A phenylalanine in a loop of FliW, the flagellar assembly factor from Proteinivorax, lies among the hydrophobic side chains that make up this binding site, with several glutamates nearby. The binder is a 91-residue miniprotein. All structures and binding effects here are computed predictions, not measurements.

Target sequence: MEAAQKIREQTIINFPKGLLGFEHLKEYIILEEPGSEGIFYWLQSCQESTVEFLVTRPQLFVNYKVNVELEQLEDIGVTKPDQVETLSIVNLPQDITKATVNLRAPVIINHQTLQGKQLVLNDEKLSIKYPLYKKELK

Starting binder: SKRTFMIFLLLIYVLFGVSKDDLIKNGPRLVEKKDADIVIKYLSSNGIELDIEVIDENNKIIKFELEGDTYVFIYKDLGDGIVDLTLKLIN

Predicted starting complex, target first:
């Protein structure tokens, strides 16, 4: 069961509208950071390999419950919630103790259609610069 | 590599709640065994050679080199999923 929850390595994901600030880049591969035990992944552009994003699963750090209507995800073929993987982009400065994660603009991936989008959420309580610090999970 | 080094530092920070430098300066810390094991396995998963000296069934010393510096983990399994972990920098 744990292996079935991991993002499949080297999967090509099509982003029809790209990512914020990189809208011209439509195809990305997902690469697990080796040995990170599913904590970190890289979303690397197939078109410009120097463009890559460090991403994580936000539920590892917060009780991350977002209300996204299925119609907001129809353009990536989502018909039911178990098709969806949610990732958050990590901002990693030189001082890694100041690392943050963008909880307000998650990257949503449909692992069945292999399409994704970045969705800006309306919840003002979701930080774009949430401090990246893991608490002991229960 | 520098990427490996940065992610190692990030893993220490997100799993232990402290920087590498704080972990070295402040001595042993009680951490979850699963988190200690993740940090150690990360090194070997990224091609870092681990020189492991097993003291007994619960105690080991793990020496490794990363970005030109030599480090040692002193790893004491206390049971119940808890490890007493020390990180030292050896120049």
């Amino acid at each position: 069961m744990e292996a079935a929850q991991k993002i499949r390595e080297q999967t090509i994901i099509n982003f029809p509208k790209g990512l914020l600030g990189f809208e011209h880049l439509k195809e990305y591969i997902i690469l697990e950071e080796p040995g990170s035990e599913g904590i970190f992944y890289w979303l690397q552009s197939c078109q410009e390999s120097t463009v890559e994003f460090l991403v994580t699963r936000p539920q590892l750090f917060v009780n991350y419950k977002v209300n996204v209507e299925l119609e907001q995800l129809e353009d990536i073929g989502v018909t039911k919630p178990d098709q969806v993987e949610t990732l958050s982009i990590v901002n990693l400065p030189q001082d890694i103790t100041k690392a943050t994660v963008n909880l307000r603009a998650p990257v949503i991936i449909n692992h069945q259609t292999l399409q994704g989008k970045q969705l800006v959420l309306n919840d003002e309580k979701l930080s774009i610069k949430y401090p990246l610090y893991k608490k002991e999970l229960k | 590599s520098k990427r490996t080094f940065m992610i190692f530092l990030l893993l220490i920070y997100v799993l232990f709640g402290v920087s590498k430098d704080d972990l070295i300066k402040n001595g042993p810390r009680l951490v979850e065994k699963k988190d200690a094991d993740i940090v150690i396995k990360y090194l070997s998963s990224n091609g870092i050679e681990l020189d492991i000296e097993v003291i007994d069934e619960n105690n080991k010393i793990i020496k490794f080199e990363l970005e030109g510096d030599t480090y040692v983990f002193i790893y004491k399994d206390l049971g119940d999923g808890i490890v007493d972990l020390t990180l030292k920098l050896i120049n």

The binder's helix 1 lies against that phenylalanine, F40, and the target's I39, L92, I96 and L132. Helix 3 meets the target loop running from E33 to E37. Each candidate is made from the running best and compared with it, and edited positions are always the binder's.

## Candidate 1: Y42→H

Y42, in helix 3, hydrogen-bonds to target E33 and rests against E33, P34 and G35. Histidine is predicted to be beneficial, and this becomes the running best. H42 keeps the E33 contacts only, while binder S45 and N46 settle against target P34. The smaller ring may let the helix sit closer to the loop.

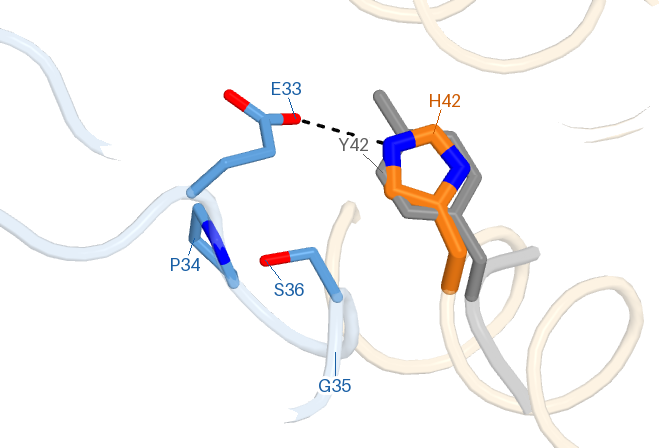
Y42→H beside target E33, P34 and G35, with the old side chain gray, the new one orange and target residues blue. Here and below, any dashes link polar atoms that lie close in one sampled model; only those that persist from model to model count as bonds in the text.

## Candidate 2: M6→A/L11→A

In helix 1, M6 touches target W42 and L92, and L11 touches target F40. The modelled interaction gets much weaker. A6 reaches only L92, A11 has no steady partner, and the binder shifts, taking its Y13 off target I96 and T97. Lost hydrophobic bulk is the likely cause, though the two edits cannot be separated.

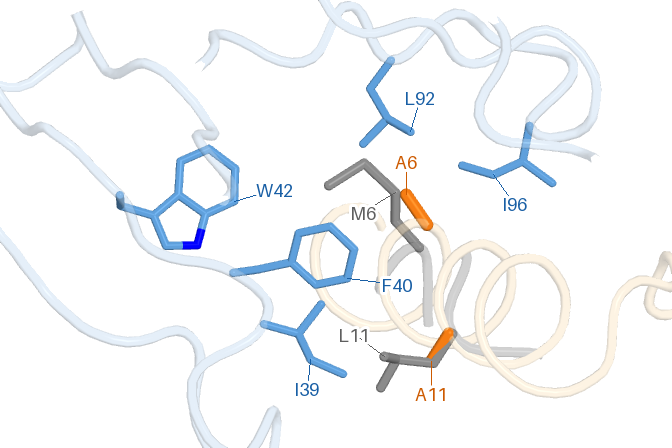
M6→A/L11→A with target F40, W42 and L92.

## Candidate 3: L9→V

L9, in helix 1, leans on target I96. Predicted affinity falls with valine. V9 still meets I96, which gains binder L10 as a partner and loses Y13. A shorter, β-branched side chain may fit less well, and valine is generally less suited to helices.

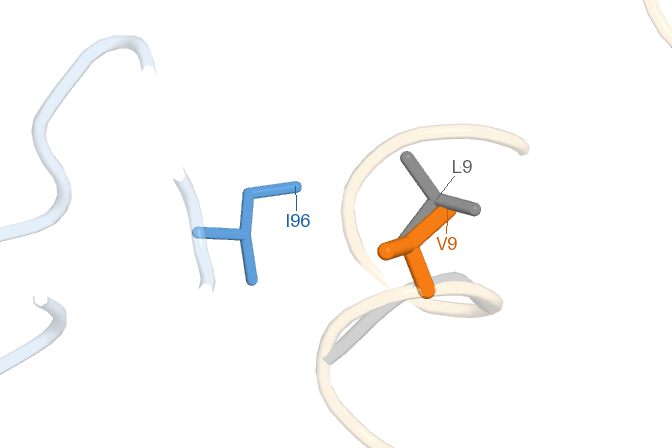
L9→V next to target I96.

## Candidate 4: I38→K

I38, in helix 3, lies against target S36, E37 and I39. Lysine is predicted to be strongly deleterious. K38 touches only E37 and forms no salt bridge with it. Despite the nearby acid, this spot seems to favor compact nonpolar bulk.

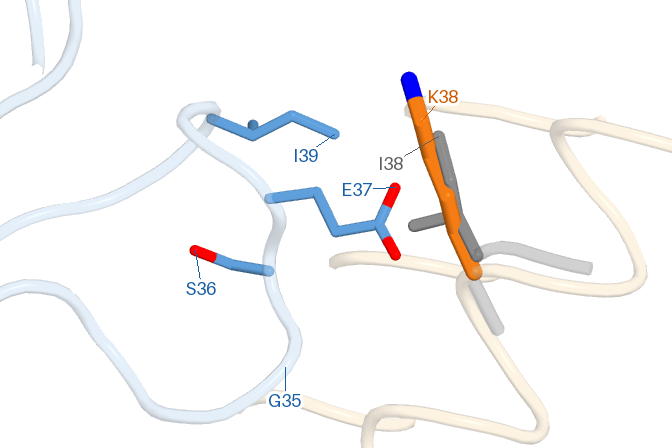
I38→K beside target S36, E37 and I39.

## Candidate 5: R3→D/F16→Y

R3, early in helix 1, rests on target W42 and forms a salt bridge with E52; binder F16 only grazes target K134. The pair is predicted to be harmful. D3 puts a negative charge near E52, and Y16 makes no lasting contact. Repulsion is a plausible explanation, but Y16 could contribute.

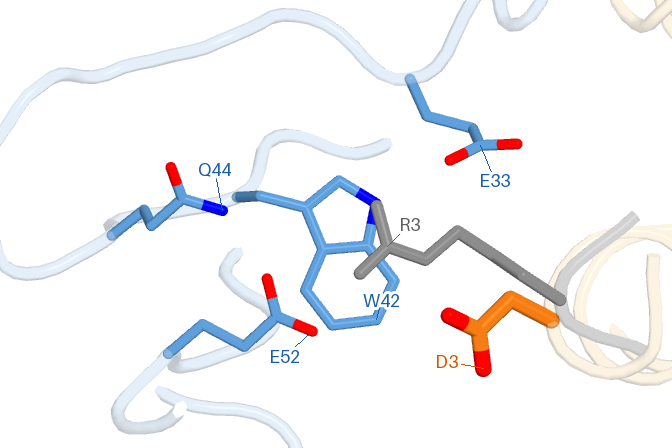
R3→D with target E33, W42 and E52.

## Candidate 6: R3→E

Here R3, the partner of target W42 and E52, changes alone. Predicted affinity falls sharply. E3 loses the tryptophan contact and sits near the like-charged E52, while binder N46 stops resting against target P34. Trading attraction for repulsion probably explains much of the loss.

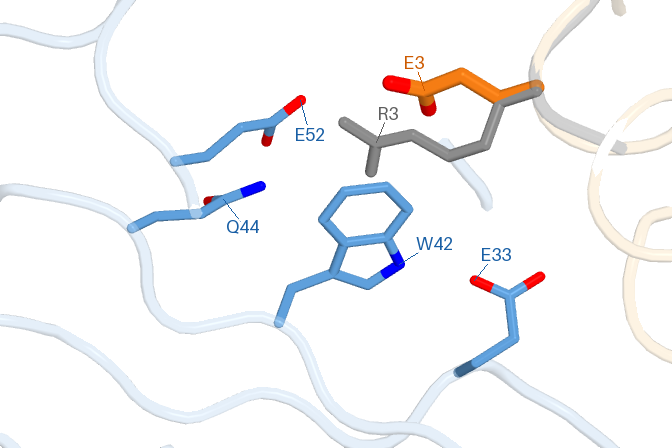
R3→E near target W42, Q44 and E52.

## Candidate 7: H42→Y/N46→K

H42 hydrogen-bonds to target E33, and N46, a turn further along helix 3, touches target P34 and bonds to its backbone. The combination is predicted to be very damaging. Y42 regains its original contacts, K46 trades P34 for a salt bridge with E33, and binder S45 also leaves P34. Tyrosine already fared worse than histidine, so lysine's share is uncertain, but the new bridge apparently does not compensate.

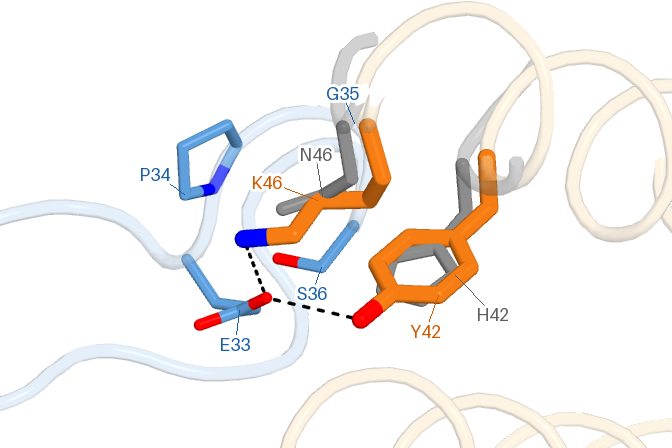
H42→Y/N46→K along target E33, P34 and G35.

## Candidate 8: E32→K/D84→E

Neither E32, in strand 1, nor D84, in strand 5, has a steady contact with the target. The edits are predicted to be advantageous, and both join the running best. The new side chains have no steady partners either, so contacts do not explain the gain. A more positive binder might suit the site's glutamates, but neither edit is tested alone.

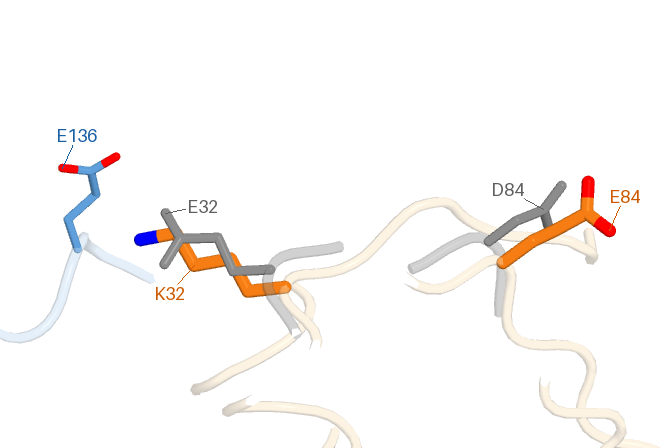
E32→K/D84→E with target E136.

## Candidate 9: L9→W/L11→K

L9 touches target I96, and L11 touches target F40. With both replaced, the modelled interaction gets far weaker, and the binder can no longer be placed reliably. A charge against F40 or an oversized ring against I96 could each be responsible.

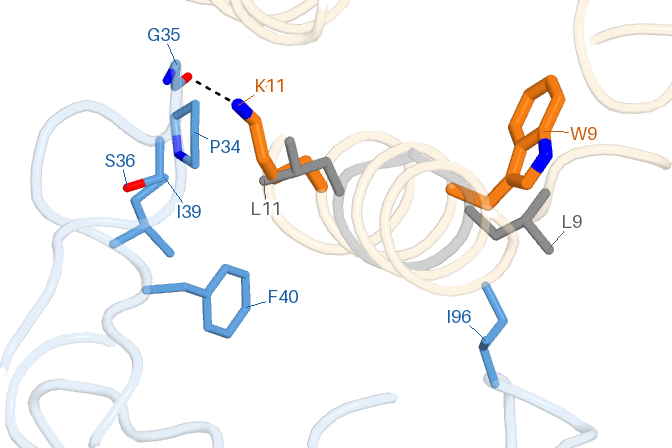
L9→W/L11→K with target I39, F40 and I96.

## Candidate 10: S45→V

S45, in helix 3, sits against target P34. Valine is predicted to be deleterious. V45 keeps that contact, while binder H42 gains target G35 and binder I38 loses target S36. The branched side chain may nudge the helix into a poorer fit along the loop.

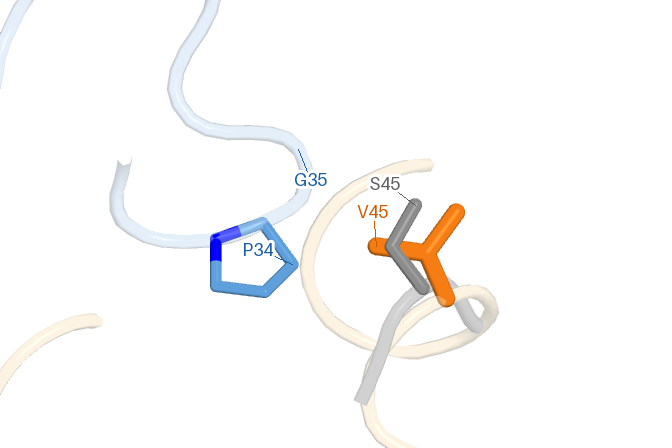
S45→V beside target P34 and G35.

## Candidate 11: L15→E

L15, in helix 1, contacts target I39. Glutamate is predicted to be severely harmful. No dependable binding arrangement emerges, so there are no new contacts to read. Stripping water from a carboxylate beside an isoleucine would probably be costly.

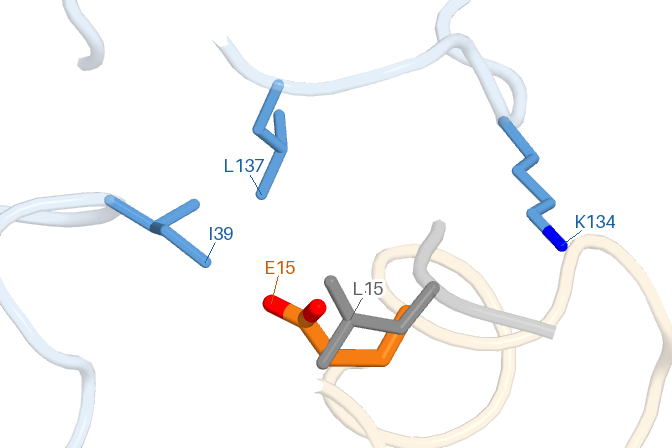
L15→E near target I39, with the variant laid onto the earlier design's pose.

## Candidate 12: L10→H/K32→Y

L10, in helix 1, nestles against target F40 and L92, whereas K32 has no steady partner. Predicted affinity falls steeply. H10 touches target F40 and L132, and Y32 stays unengaged. The binder moves, separating its Y13 from target T97 and its V14 from L132. A polar ring in the hydrophobic patch is the likelier culprit, although it is not isolated.

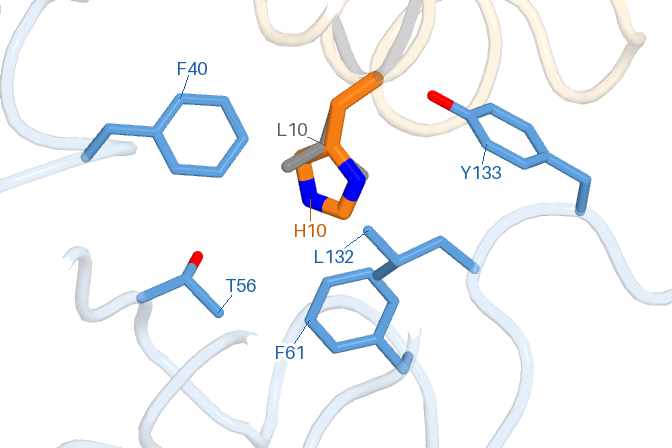
L10→H with target F40 and L132, with the old binder laid onto the new pose.

## Candidate 13: Y13→R/S45→P

Y13, in helix 1, touches target I96, T97 and Y133 and hydrogen-bonds to the T97 backbone; binder S45 touches target P34. The modelled interaction gets weaker. R13 bonds to the backbone of target L132 instead and contacts L132, Y133 and L137, while P45 stays on P34. The binder shifts, and its K41 loses a salt bridge with target E37. Either the lost tyrosine contacts or a proline straining helix 3 could account for this.

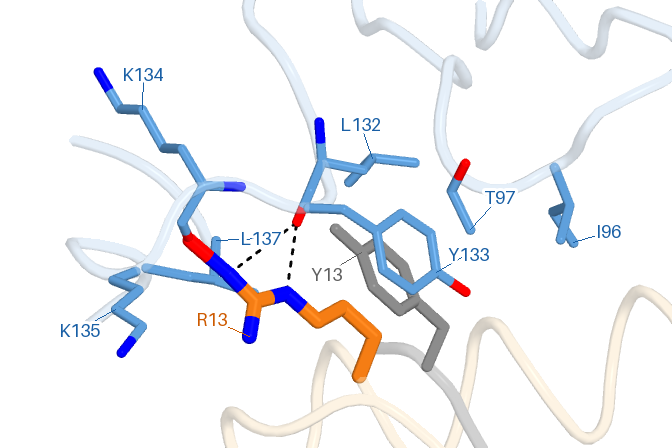
Y13→R among target I96, T97, L132 and Y133.

## Candidate 14: L9→K/K32→Y

L9 rests on target I96, and K32 has no regular contact. The pair is predicted to be neutral, leaving the running best unchanged. K9 still touches I96, Y32 reaches target L137, and binder V14 gains target F40. Lysine's long hydrocarbon stem may substitute for leucine better than valine does, though the two edits could also offset each other.

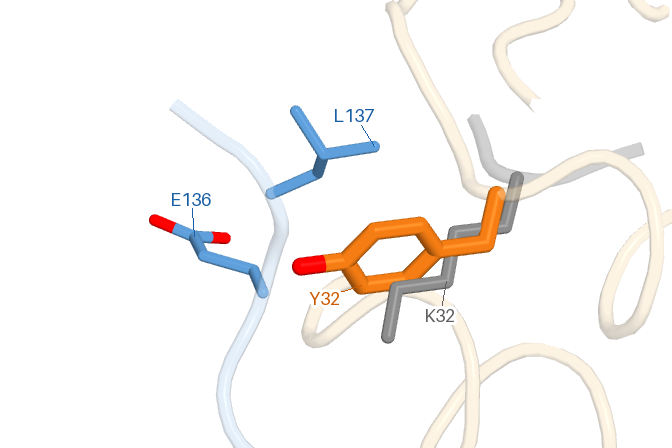
K32→Y near target E136 and L137.

## Candidate 15: R3→V

This edit puts a small, uncharged side chain where R3 meets target W42 and E52. It is predicted to be highly damaging. V3 keeps W42 but has no salt bridge, and the binder repositions, pulling its Y13 away from target I96 and T97. Taken with the acidic variants, this suggests that arginine's charge and reach matter, beyond merely avoiding repulsion.

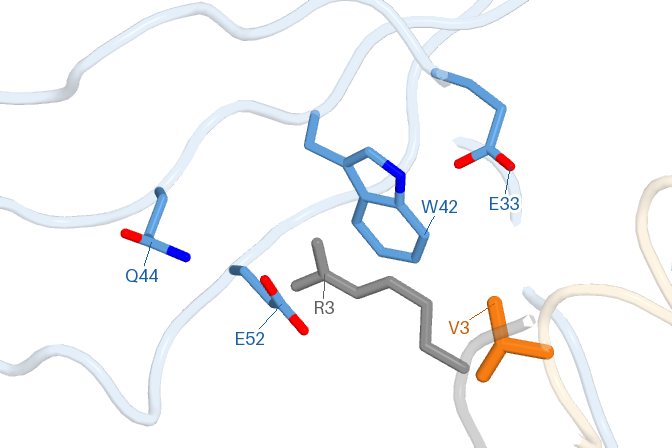
R3→V with target W42 and E52.

## Candidate 16: N46→Y

N46 lies against target P34 and hydrogen-bonds to its backbone. With tyrosine, the modelled interaction gets much weaker. Y46 touches target E33 and P34, but its hydrogen bond goes to E33. Lysine also gave up the backbone bond for E33, so asparagine's short link to the loop appears hard to replace.

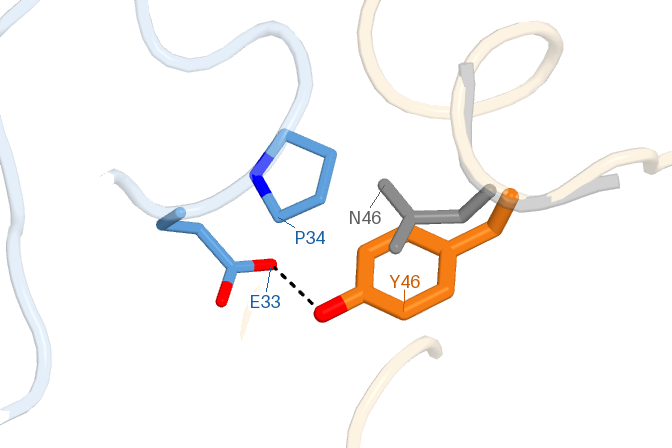
N46→Y beside target E33 and P34.

## Candidate 17: V14→Y

V14, in helix 1, touches target F61 and L132. Predicted affinity rises with tyrosine, and the edit enters the running best. Y14 keeps both partners, adds target I39 and hydrogen-bonds to K138, while binder L10 gains target I96. The ring probably fills space that valine left open, with its hydroxyl available for a polar partner.

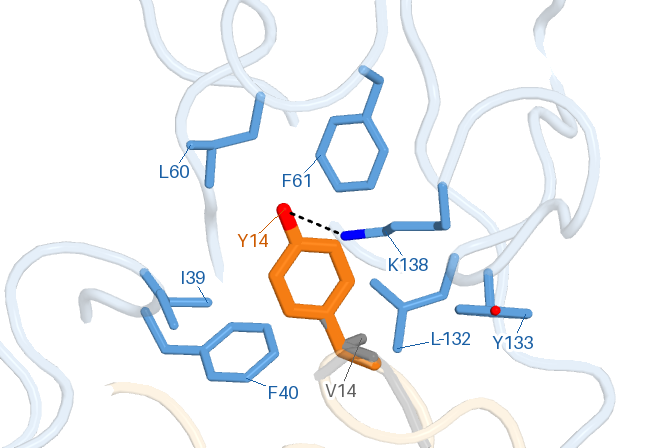
V14→Y among target I39, F61, L132 and K138.

## Candidate 18: I38→S

I38 now contacts target S36 and E37. Serine is predicted to be very harmful. S38 only brushes target G35 and E37. Since long lysine and small serine both fare badly, isoleucine's nonpolar shape is probably what supports this loop.

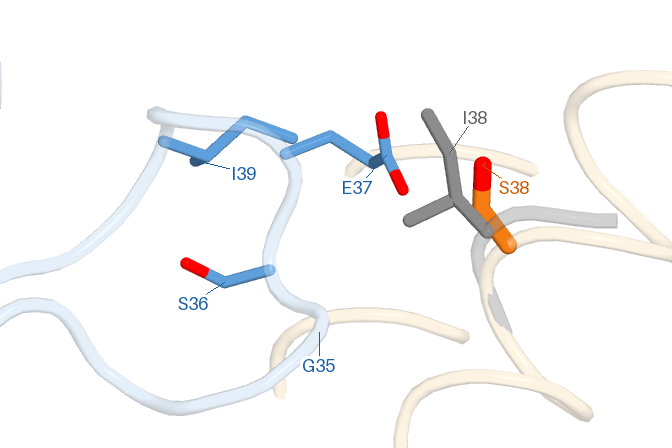
I38→S beside target G35, S36 and E37.

## Candidate 19: L11→E

L11 lies against target I39 and F40. Glutamate is predicted to be strongly deleterious, and the binder's position becomes uncertain. The likely cause is a charge facing two hydrophobic side chains. This single edit supports what the paired alanine and lysine edits suggested, that position 11 needs nonpolar bulk.

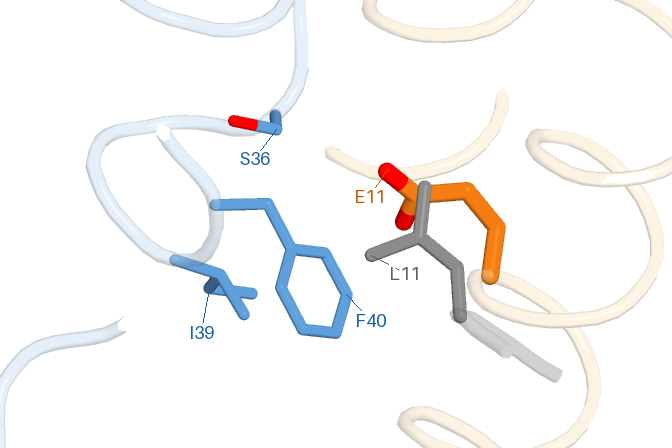
L11→E near target I39 and F40, with the variant laid onto the earlier design's pose.

## The overall best

Candidate 17 is the overall best, carrying V14→Y/E32→K/Y42→H/D84→E. Its predicted binding is far better than the starting design's, and its interface is modelled with confidence.

Final binder: SKRTFMIFLLLIYYLFGVSKDDLIKNGPRLVKKKDADIVIKHLSSNGIELDIEVIDENNKIIKFELEGDTYVFIYKDLGDGIVELTLKLIN

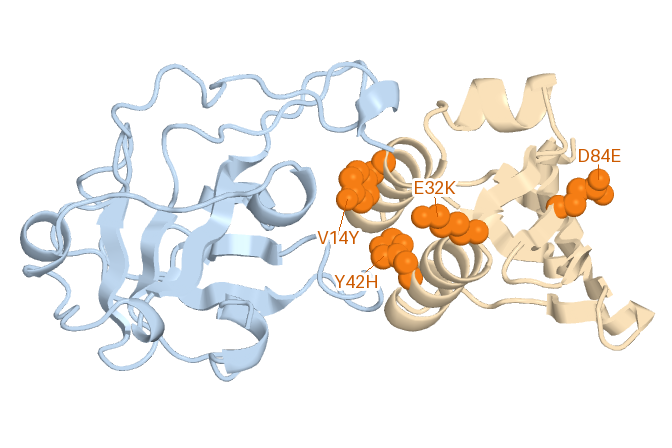
The final complex, with the target pale blue, the binder pale orange and side chains that differ from the start as orange spheres.

The predictions favor a hydrophobic face on helix 1, with L10 and L11 over target F40, flanked by M6 and I7. They favor tyrosine at 14, spanning target I39, F61 and L132 and bonding to K138. Y13 bonds to the backbone of target T97, a link lost in several poorer candidates. Position 3 does best as arginine, paired with target W42 and E52.

On helix 3, the predictions favor a close fit to the target loop: isoleucine at 38, histidine at 42 for target E33, a small serine at 45, and asparagine at 46 for the backbone of target P34. K41 bridges to target E37 but is never varied. K32 and E84 are predicted to be helpful as a pair, without steady contacts.

The changes to avoid, by these predictions, are acids at 3, 11 and 15, valine at 3, 9 or 45, polar replacements at 38 and probably 10, and longer side chains at 46 that give up the backbone bond. Lysine at 9 is predicted to be tolerated, at least alongside Y32.